Fitting a minibinder to a Clostridium perfringens histidine kinase

How can a small helical protein grip a surface that mixes greasy side chains with amides and charges? The site on this Clostridium perfringens histidine kinase spans helices, strands and loops, and any polar group buried there needs a partner to replace the water it loses.

The target sequence is: MNWEEELVIKNRKLKFDKNLIDRAMCNIVNNIMEYADKYKVNLHPSYVSQQYLDIGKENKVRVLFSFLDDDTLRIKIDNASLKFATISLNGYYCTVEYNNLNDEDKPNYKTNYYYNLSEEILSEVIGNVLRINKEI

The starting 70-residue minibinder is: SEIERIAEEVDEQERLVESGEASKSFLFEMAGNLHEAIHRVPSDSEEQERLKRLHKRVYKLLEEALRASQ

Predicted complex (target, then binder):
């Protein structure tokens, strides 16, 4: 990367694309509803834009979105342990870190670098938050 | 009925999405109202199934509206 490109990247205004997040969450809701129909499961997912995703039986699993800064988003299950994901924007890429503070003095820190946040990355992060909290 | 009124509104929103005139915030509000209505009726009732179908239609409309806006 040459210095001109580096200068431009350093001066980028880093903000989450709220429309991208909304698209990814609506797609998750749609997919869950389609699988619920296919397998005859009584699930009623819902998404409140930029705030939370309700999934699971009787909406007992609420995934909270916390915008800690313009470039930092925490995704955590409400009333769950300290097992959550943090997405940070870093110029051309994003970093996803999973925190597991209750894992026998060895928290699972997994830093994944993904170039440009995407619907696929957001879906993967939701799934991983559910997995580390044993909801799936 | 209330469900028929909601169905008519969803039909109107479908037209607005097709013409690119739909409000995403209105669709999200409608989805939220449907979600709450689903929880207020007996589980597995005919009313709940009708509301769930409308709720799915609204999320399909949301997906379309969000893709159109990039």
């Amino acid at each position: 990367m040459n210095w001109e490109e580096e200068l431009v990247i350093k001066n980028r205004k880093l903000k989450f694309d709220k429309n991208l997040i909304d698209r990814a969450m609506c797609n998750i809701v749609n997919n869950i509803m389609e699988y619920a129909d296919k397998y005859k499961v009584n699930l009623h997912p819902s998404y409140v834009s930029q705030q939370y995703l309700d999934i699971g039986k009787e909406n007992k699993v609420r995934v909270l979105f916390s915008f800690l800064d313009d470039d930092t988003l925490r995704i955590k299950i409400d009333n769950a342990s300290l097992k959550f994901a943090t997405i940070s924007l870093n110029g051309y890429y994003c970093t996803v870190e999973y925190n597991n503070l209750n894992d026998e003095d060895k928290p699972n820190y997994k830093t994944n670098y993904y170039y440009n946040l995407s619907e696929e990355i957001l879906s993967e992060v939701i799934g991983n938050v559910l997995r580390i909290n044993k909801e799936i | 009925s209330e469900i028929e009124r909601i169905a008519e509104e969803v039909d109107e929103q479908e037209r607005l999405v097709e013409s690119g005139e739909a409000s995403k915030s209105f669709l999200f509000e409608m989805a939220g109202n449907l979600h709450e209505a689903i929880h207020r009726v007996p589980s597995d009732s005919e009313e709940q199934e009708r509301l769930k179908r409308l709720h799915k239609r609204v999320y399909k409309l949301l997906e379309e509206a969000l893709r159109a806006s990039q």

All structures and effects here come from computational predictions assessed at the interface, not from measurement. Each candidate carries substitutions in the binder and is compared with its parent, the best design so far.

1. Problem: Would a candidate with Ile38 to Val and Leu62 to Val outbind the parent? Solution: Probably not; it is predicted to fall short. In the parent, Ile38 rests on target His44 and Leu62 on target Cys26. Valine is shorter than either and may not reach, though the candidate's placement is too uncertain to tell.

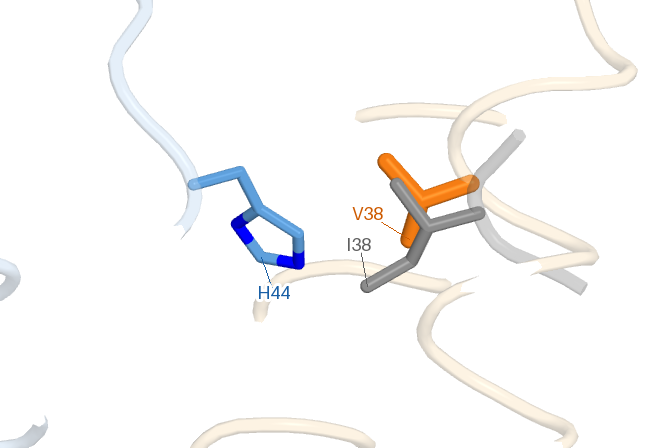
Ile38 to Val beside target His44, with the old side chain gray, the new one orange and target residues blue. The close-ups each come from a single predicted structure, whose polar contacts are dashed; the description keeps to bonds found in a majority of the models.

2. Problem: Is binding better or worse after Phe28 to Ile, Leu66 to Ile, Arg67 to Asp and Gln70 to Asn? Solution: Far worse, by prediction, with no reliable binding geometry. The parent's Phe28 covers target Asp22, Cys26, Tyr47 and Ser49, while Leu66 lies against target Asp22, Arg23 and Cys26. Reshaping both may outweigh any relief from removing Arg67's positive charge near target Arg23, which Gln70 only grazes.

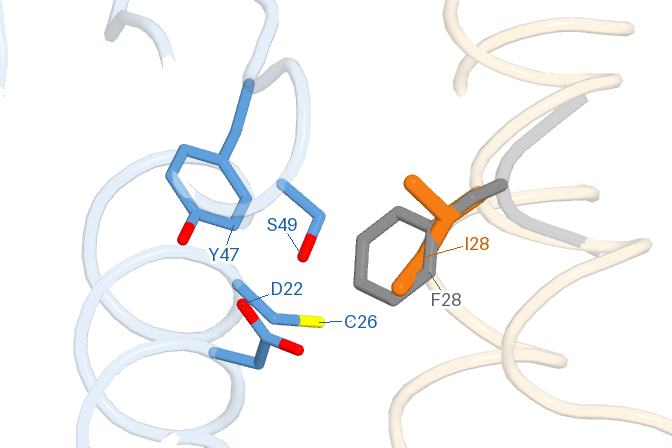
Phe28 to Ile with target Asp22, Cys26, Tyr47 and Ser49.

3. Problem: Are Phe28 to Trp and Gln48 to Ile harmful or helpful? Solution: Harmful, the model suggests. Gln48 hardly meets target His44, whereas Phe28 sits centrally, so an oversized tryptophan is the likelier culprit. The new contacts cannot be resolved to check this.

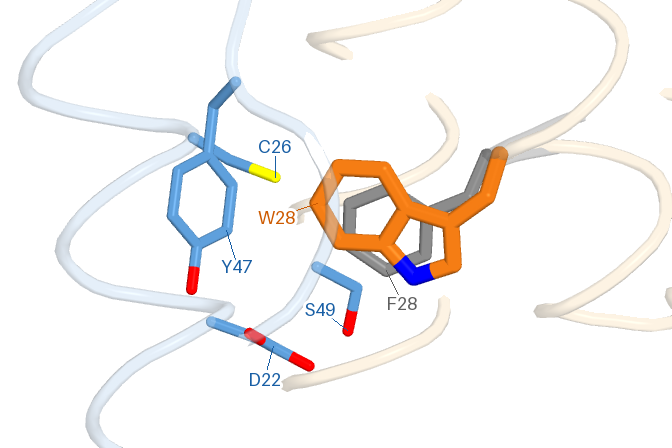
Phe28 to Trp with target Asp22, Cys26, Tyr47 and Ser49.

4. Problem: If we introduce Lys56 to Arg and Leu66 to Ile, does binding go down? Solution: Yes, it is expected to drop. Lys56 lies along target Met33 and forms a salt bridge with target Asp37. Arginine keeps the charge but changes its geometry, and isoleucine branches closer to the backbone than leucine. Without a dependable complex, either could be responsible.

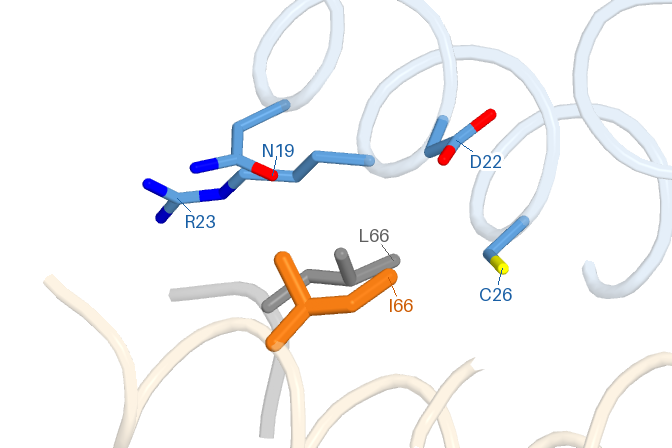
Leu66 to Ile with target Asn19, Asp22, Arg23 and Cys26.

5. Problem: Which label fits Gln48 to Asp with Tyr59 to Phe: beneficial, detrimental or neutral? Solution: Beneficial, with a large predicted gain, so this becomes the parent. Tyr59 packed on target Cys26, Val29 and Met33 and hydrogen-bonded to the backbone of target Tyr47. Phe59 gives up that bond and Met33, adds packing on target Ser46 and Tyr47, and keeps a backbone hydrogen bond with target Asn30. Binder His55 gains hydrogen bonds to target His44 and Ser46. Losing the hydroxyl plausibly lets the ring settle better, although Asp48, which makes no lasting contact, may contribute.

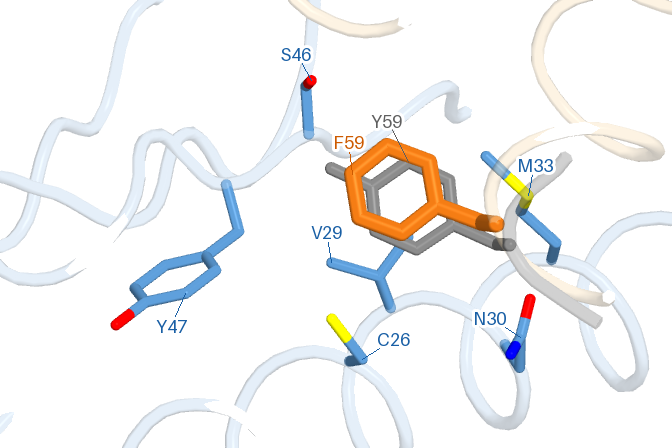
Tyr59 to Phe with target Cys26, Val29, Asn30, Met33, Ser46 and Tyr47.

6. Problem: If built, would Ile38 to His with His55 to Trp beat the parent? Solution: Probably not; it should fall far short in predicted binding. Ile38 now only brushes target His44, but His55 both packs and hydrogen-bonds with target His44 and Ser46. Tryptophan is bulkier and cannot accept hydrogen bonds as histidine does, which may explain why no convincing complex emerges.

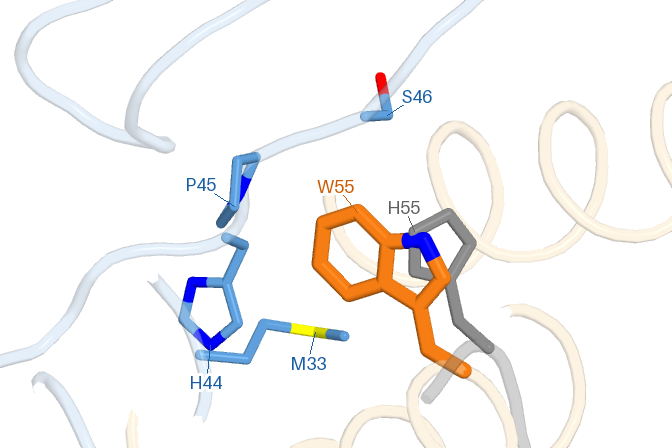
His55 to Trp with target Met33, His44, Pro45 and Ser46.

7. Problem: Does the binder bind better or worse after Phe59 to Leu, Glu63 to Tyr, Arg67 to Glu and Gln70 to Arg? Solution: Much worse, according to the model, which cannot place it securely. The candidate removes the Phe59 ring and the Glu63 carboxylate that hydrogen-bonds to target Asn27 and Asn30. It also swaps charges near target Arg23, which Gln70 packs against, so blame cannot be apportioned.

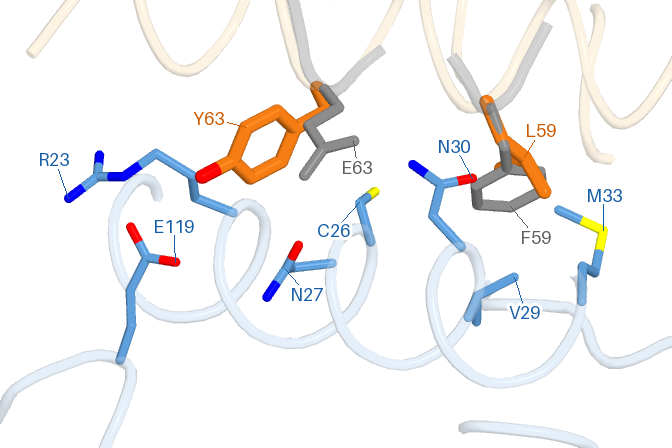
Phe59 to Leu and Glu63 to Tyr with target Arg23, Cys26, Asn27, Val29, Asn30 and Met33.

8. Problem: Do Lys60 to Pro and Ser69 to Asp harm or help? Solution: They are predicted to harm greatly. Pro60 still touches target Asn30, Asp69 skims target Asn19 as serine did, and Glu63 adds packing on target Asn27. The contacts do not explain the loss, but proline lacks a backbone NH and may strain the third helix.

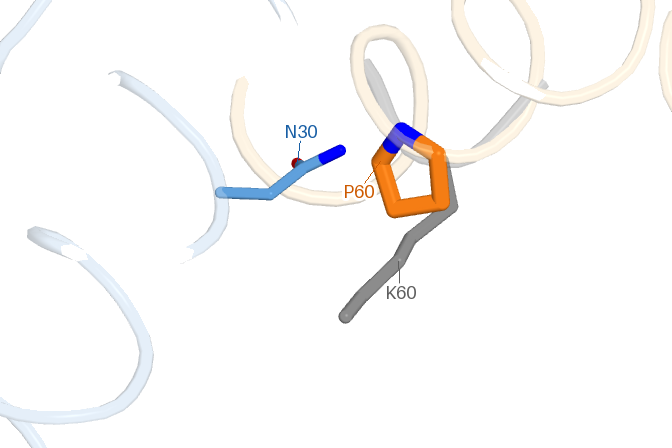
Lys60 to Pro beside target Asn30.

9. Problem: With Ser43 to Glu and Phe59 to Leu, does binding fall? Solution: Yes, the computed drop is steep and the docking uncertain. Ser43 sits in a loop without stable target contact, so suspicion falls on Leu59. It is hydrophobic but probably cannot cover target Cys26, Val29, Ser46 and Tyr47 as a flat ring does.

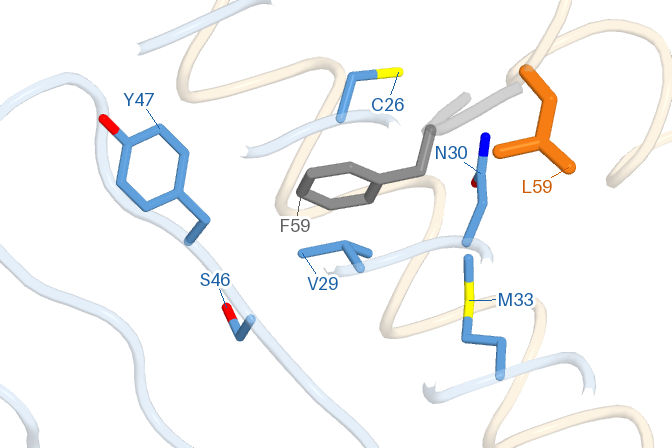
Phe59 to Leu with target Cys26, Val29, Asn30, Met33, Ser46 and Tyr47.

10. Problem: Are Phe28 to Ile and Leu66 to Ala beneficial, detrimental or neutral? Solution: Strongly detrimental in the prediction, which finds no trustworthy arrangement. Both original residues cover target Asp22 and Cys26, so shrinking them together probably leaves that stretch of helix poorly packed.

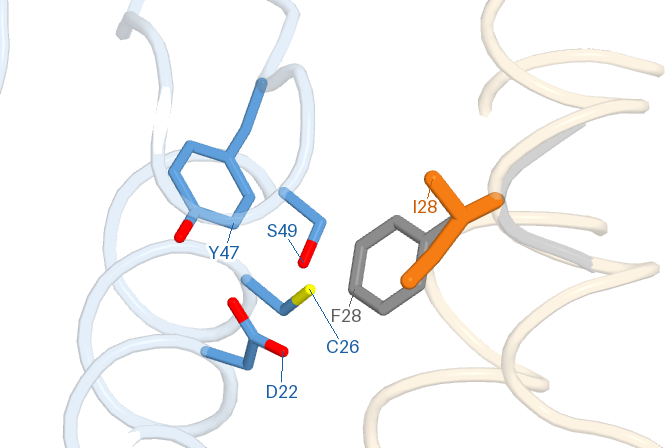
Phe28 to Ile, overlaid on the parent's pose, with target Asp22, Cys26, Tyr47 and Ser49.

11. Problem: Would Phe28 to Tyr with Phe59 to Gln outperform the parent? Solution: Probably not; it is expected to trail badly. Both phenylalanines pack on target Cys26 and Tyr47. Polar replacements may be costly to bury there, though the candidate's own contacts remain undetermined.

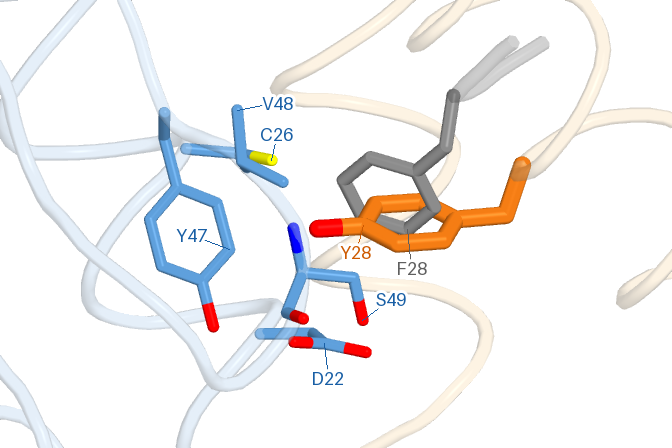
Phe28 to Tyr, overlaid on the parent's pose, with target Asp22, Cys26, Tyr47, Val48 and Ser49.

12. Problem: Is binding better or worse after Ser43 to Arg and Leu66 to Met? Solution: Far worse, as modelled, and no clear binding mode appears. Flexible methionine may fit target Asp22, Arg23 and Cys26 less snugly than leucine. Ser43 has no contact to lose, but its new charge could also matter.

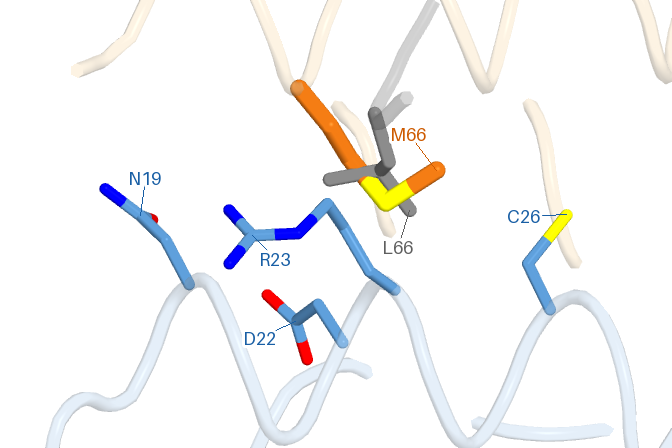
Leu66 to Met with target Asn19, Asp22, Arg23 and Cys26.

13. Problem: Are Leu66 to Phe and Arg67 to Ser harmful or helpful? Solution: Very harmful, the prediction says. Phe66 keeps target Asp22 and Arg23 but loses Cys26, and Ser67 drops a faint contact with Arg23. Binder Glu63 loses its hydrogen bond to target Asn27 and Gln70 its packing on Arg23, although binder His35 gains a hydrogen bond to target Asp54. The larger ring may unseat this end of the helix.

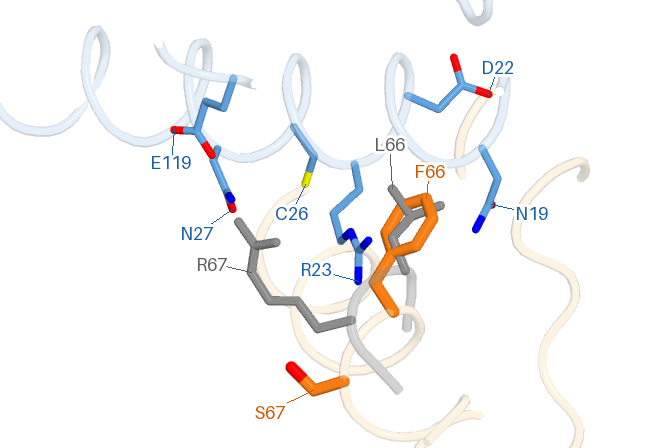
Leu66 to Phe and Arg67 to Ser with target Asn19, Asp22, Arg23, Cys26 and Asn27.

14. Problem: If we introduce Pro42 to Arg and Lys60 to Pro, does binding decline? Solution: Yes, sharply in the model, with no settled pose. Loop residue Pro42 has no regular target partner, while Lys60 rests on target Asn30. As in candidate 8, a proline beside Phe59 may distort the helix.

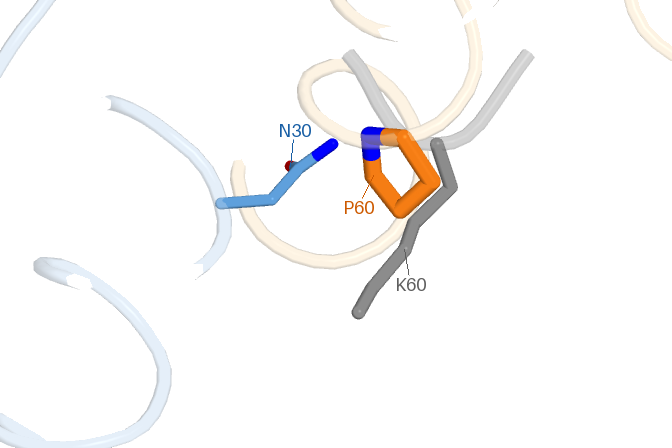
Lys60 to Pro, overlaid on the parent's pose, beside target Asn30.

15. Problem: Which label suits Ser19 to Ala, Met30 to Leu, His39 to Asn and Ser69 to Met: beneficial, detrimental or neutral? Solution: Beneficial by prediction, making this the parent. The first three positions stay clear of the target, and Met69, like serine, only grazes target Asn19. Elsewhere, binder Lys24 gains a salt bridge with target Asp22, and binder His35 trades packing on target Asp54 for a hydrogen bond. The effect seems indirect, perhaps through steadier helices, and no single substitution earns the credit.

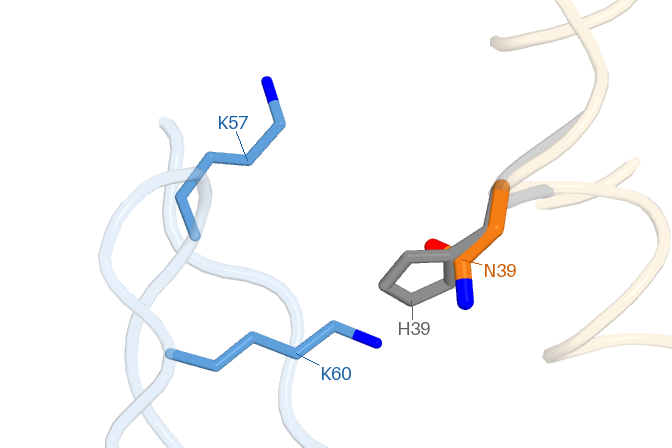
His39 to Asn with target Lys57 and Lys60.

16. Problem: Would Phe28 to Tyr, Lys52 to Arg, Glu63 to Gln and Leu66 to Gly together beat the parent? Solution: Probably not; predicted binding is far weaker. Tyr28 loses target Asp22, Gln63 loses its bond to target Asn30, and Gly66 retains only a trace of contact with target Arg23. Arg52 exchanges packing on target His44 for a hydrogen bond to target Asn42. The Lys24 salt bridge and the His55 bond to target His44 vanish, and new hydrogen bonds to target His44 and Lys57 apparently cannot compensate.

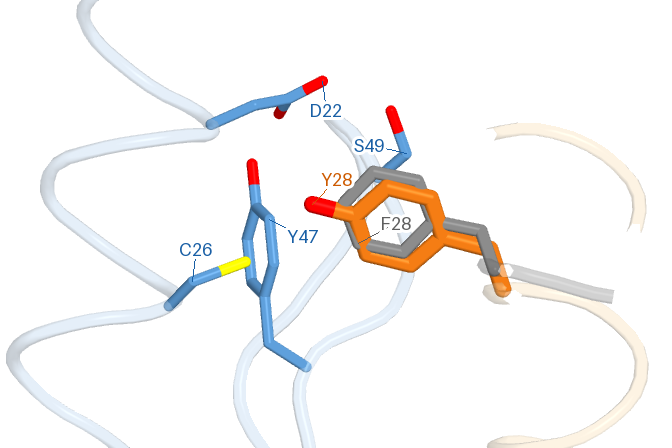
Phe28 to Tyr with target Asp22, Cys26, Tyr47 and Ser49.

17. Problem: Does the binder bind better or worse after His35 to Lys and Ser43 to Asp? Solution: Better, the model predicts, and both are carried forward. Lys35 keeps histidine's packing on target Ser46 but not its hydrogen bond to target Asp54. Asp43 forms a salt bridge with target Lys57 where serine made no steady contact, and binder Glu63 adds packing on target Asn27. The charge pair is a plausible contributor, though untested alone.

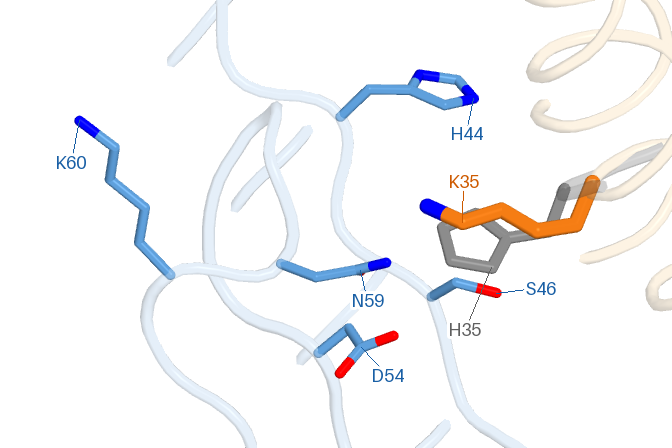
His35 to Lys with target His44, Ser46, Asp54, Asn59 and Lys60.

18. Problem: Are Lys24 to Pro, Phe28 to Met, Leu66 to Met and Met69 to Gln harmful or helpful? Solution: Severely harmful, as computed. Pro24 forfeits lysine's hydrogen bond to target Asn19 and salt bridge with target Asp22. Neither new methionine packs on target Cys26, Gln69 leaves target Asn19, and binder Glu63 lets go of target Asn27. The grip on this target helix appears to loosen throughout.

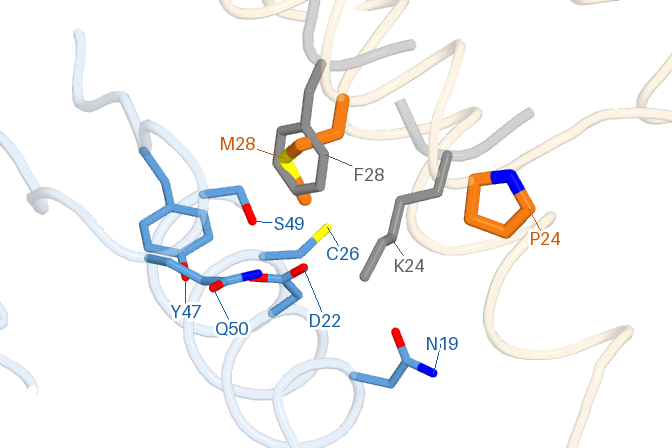
Phe28 to Met and Lys24 to Pro with target Asn19, Asp22, Cys26, Tyr47, Ser49 and Gln50.

The best design is candidate 17, which also inherits the substitutions of candidates 5 and 15. It has a confidently modelled interface and is predicted to bind far better than the start.

Its sequence is: SEIERIAEEVDEQERLVEAGEASKSFLFELAGNLKEAINRVPDDSEEDERLKRLHKRVFKLLEEALRAMQ

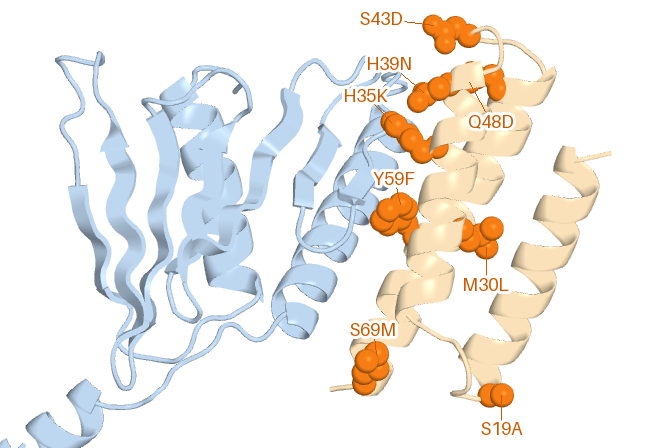
The final complex, with the target pale blue, the binder pale orange and side chains that differ from the start as orange spheres.

What does this target want? The predictions favor a hydrophobic cluster over target Cys26, made of binder Phe28, Phe59, Leu62 and Leu66, with both rings also reaching target Tyr47. Around it they favor matched polar partners: binder His55 for target His44 and Ser46, Glu63 for target Asn27 and Asn30, Lys24 for target Asn19 and Asp22, Lys56 for target Asp37, and Asp43 for target Lys57.

They disfavor proline in the contacting helices, polar groups at binder positions 28 and 59, and resizing or reshaping the cluster, since every candidate that replaces Phe28, Phe59 or Leu66 falls behind its parent. Because substitutions always come in groups, these preferences remain inferences.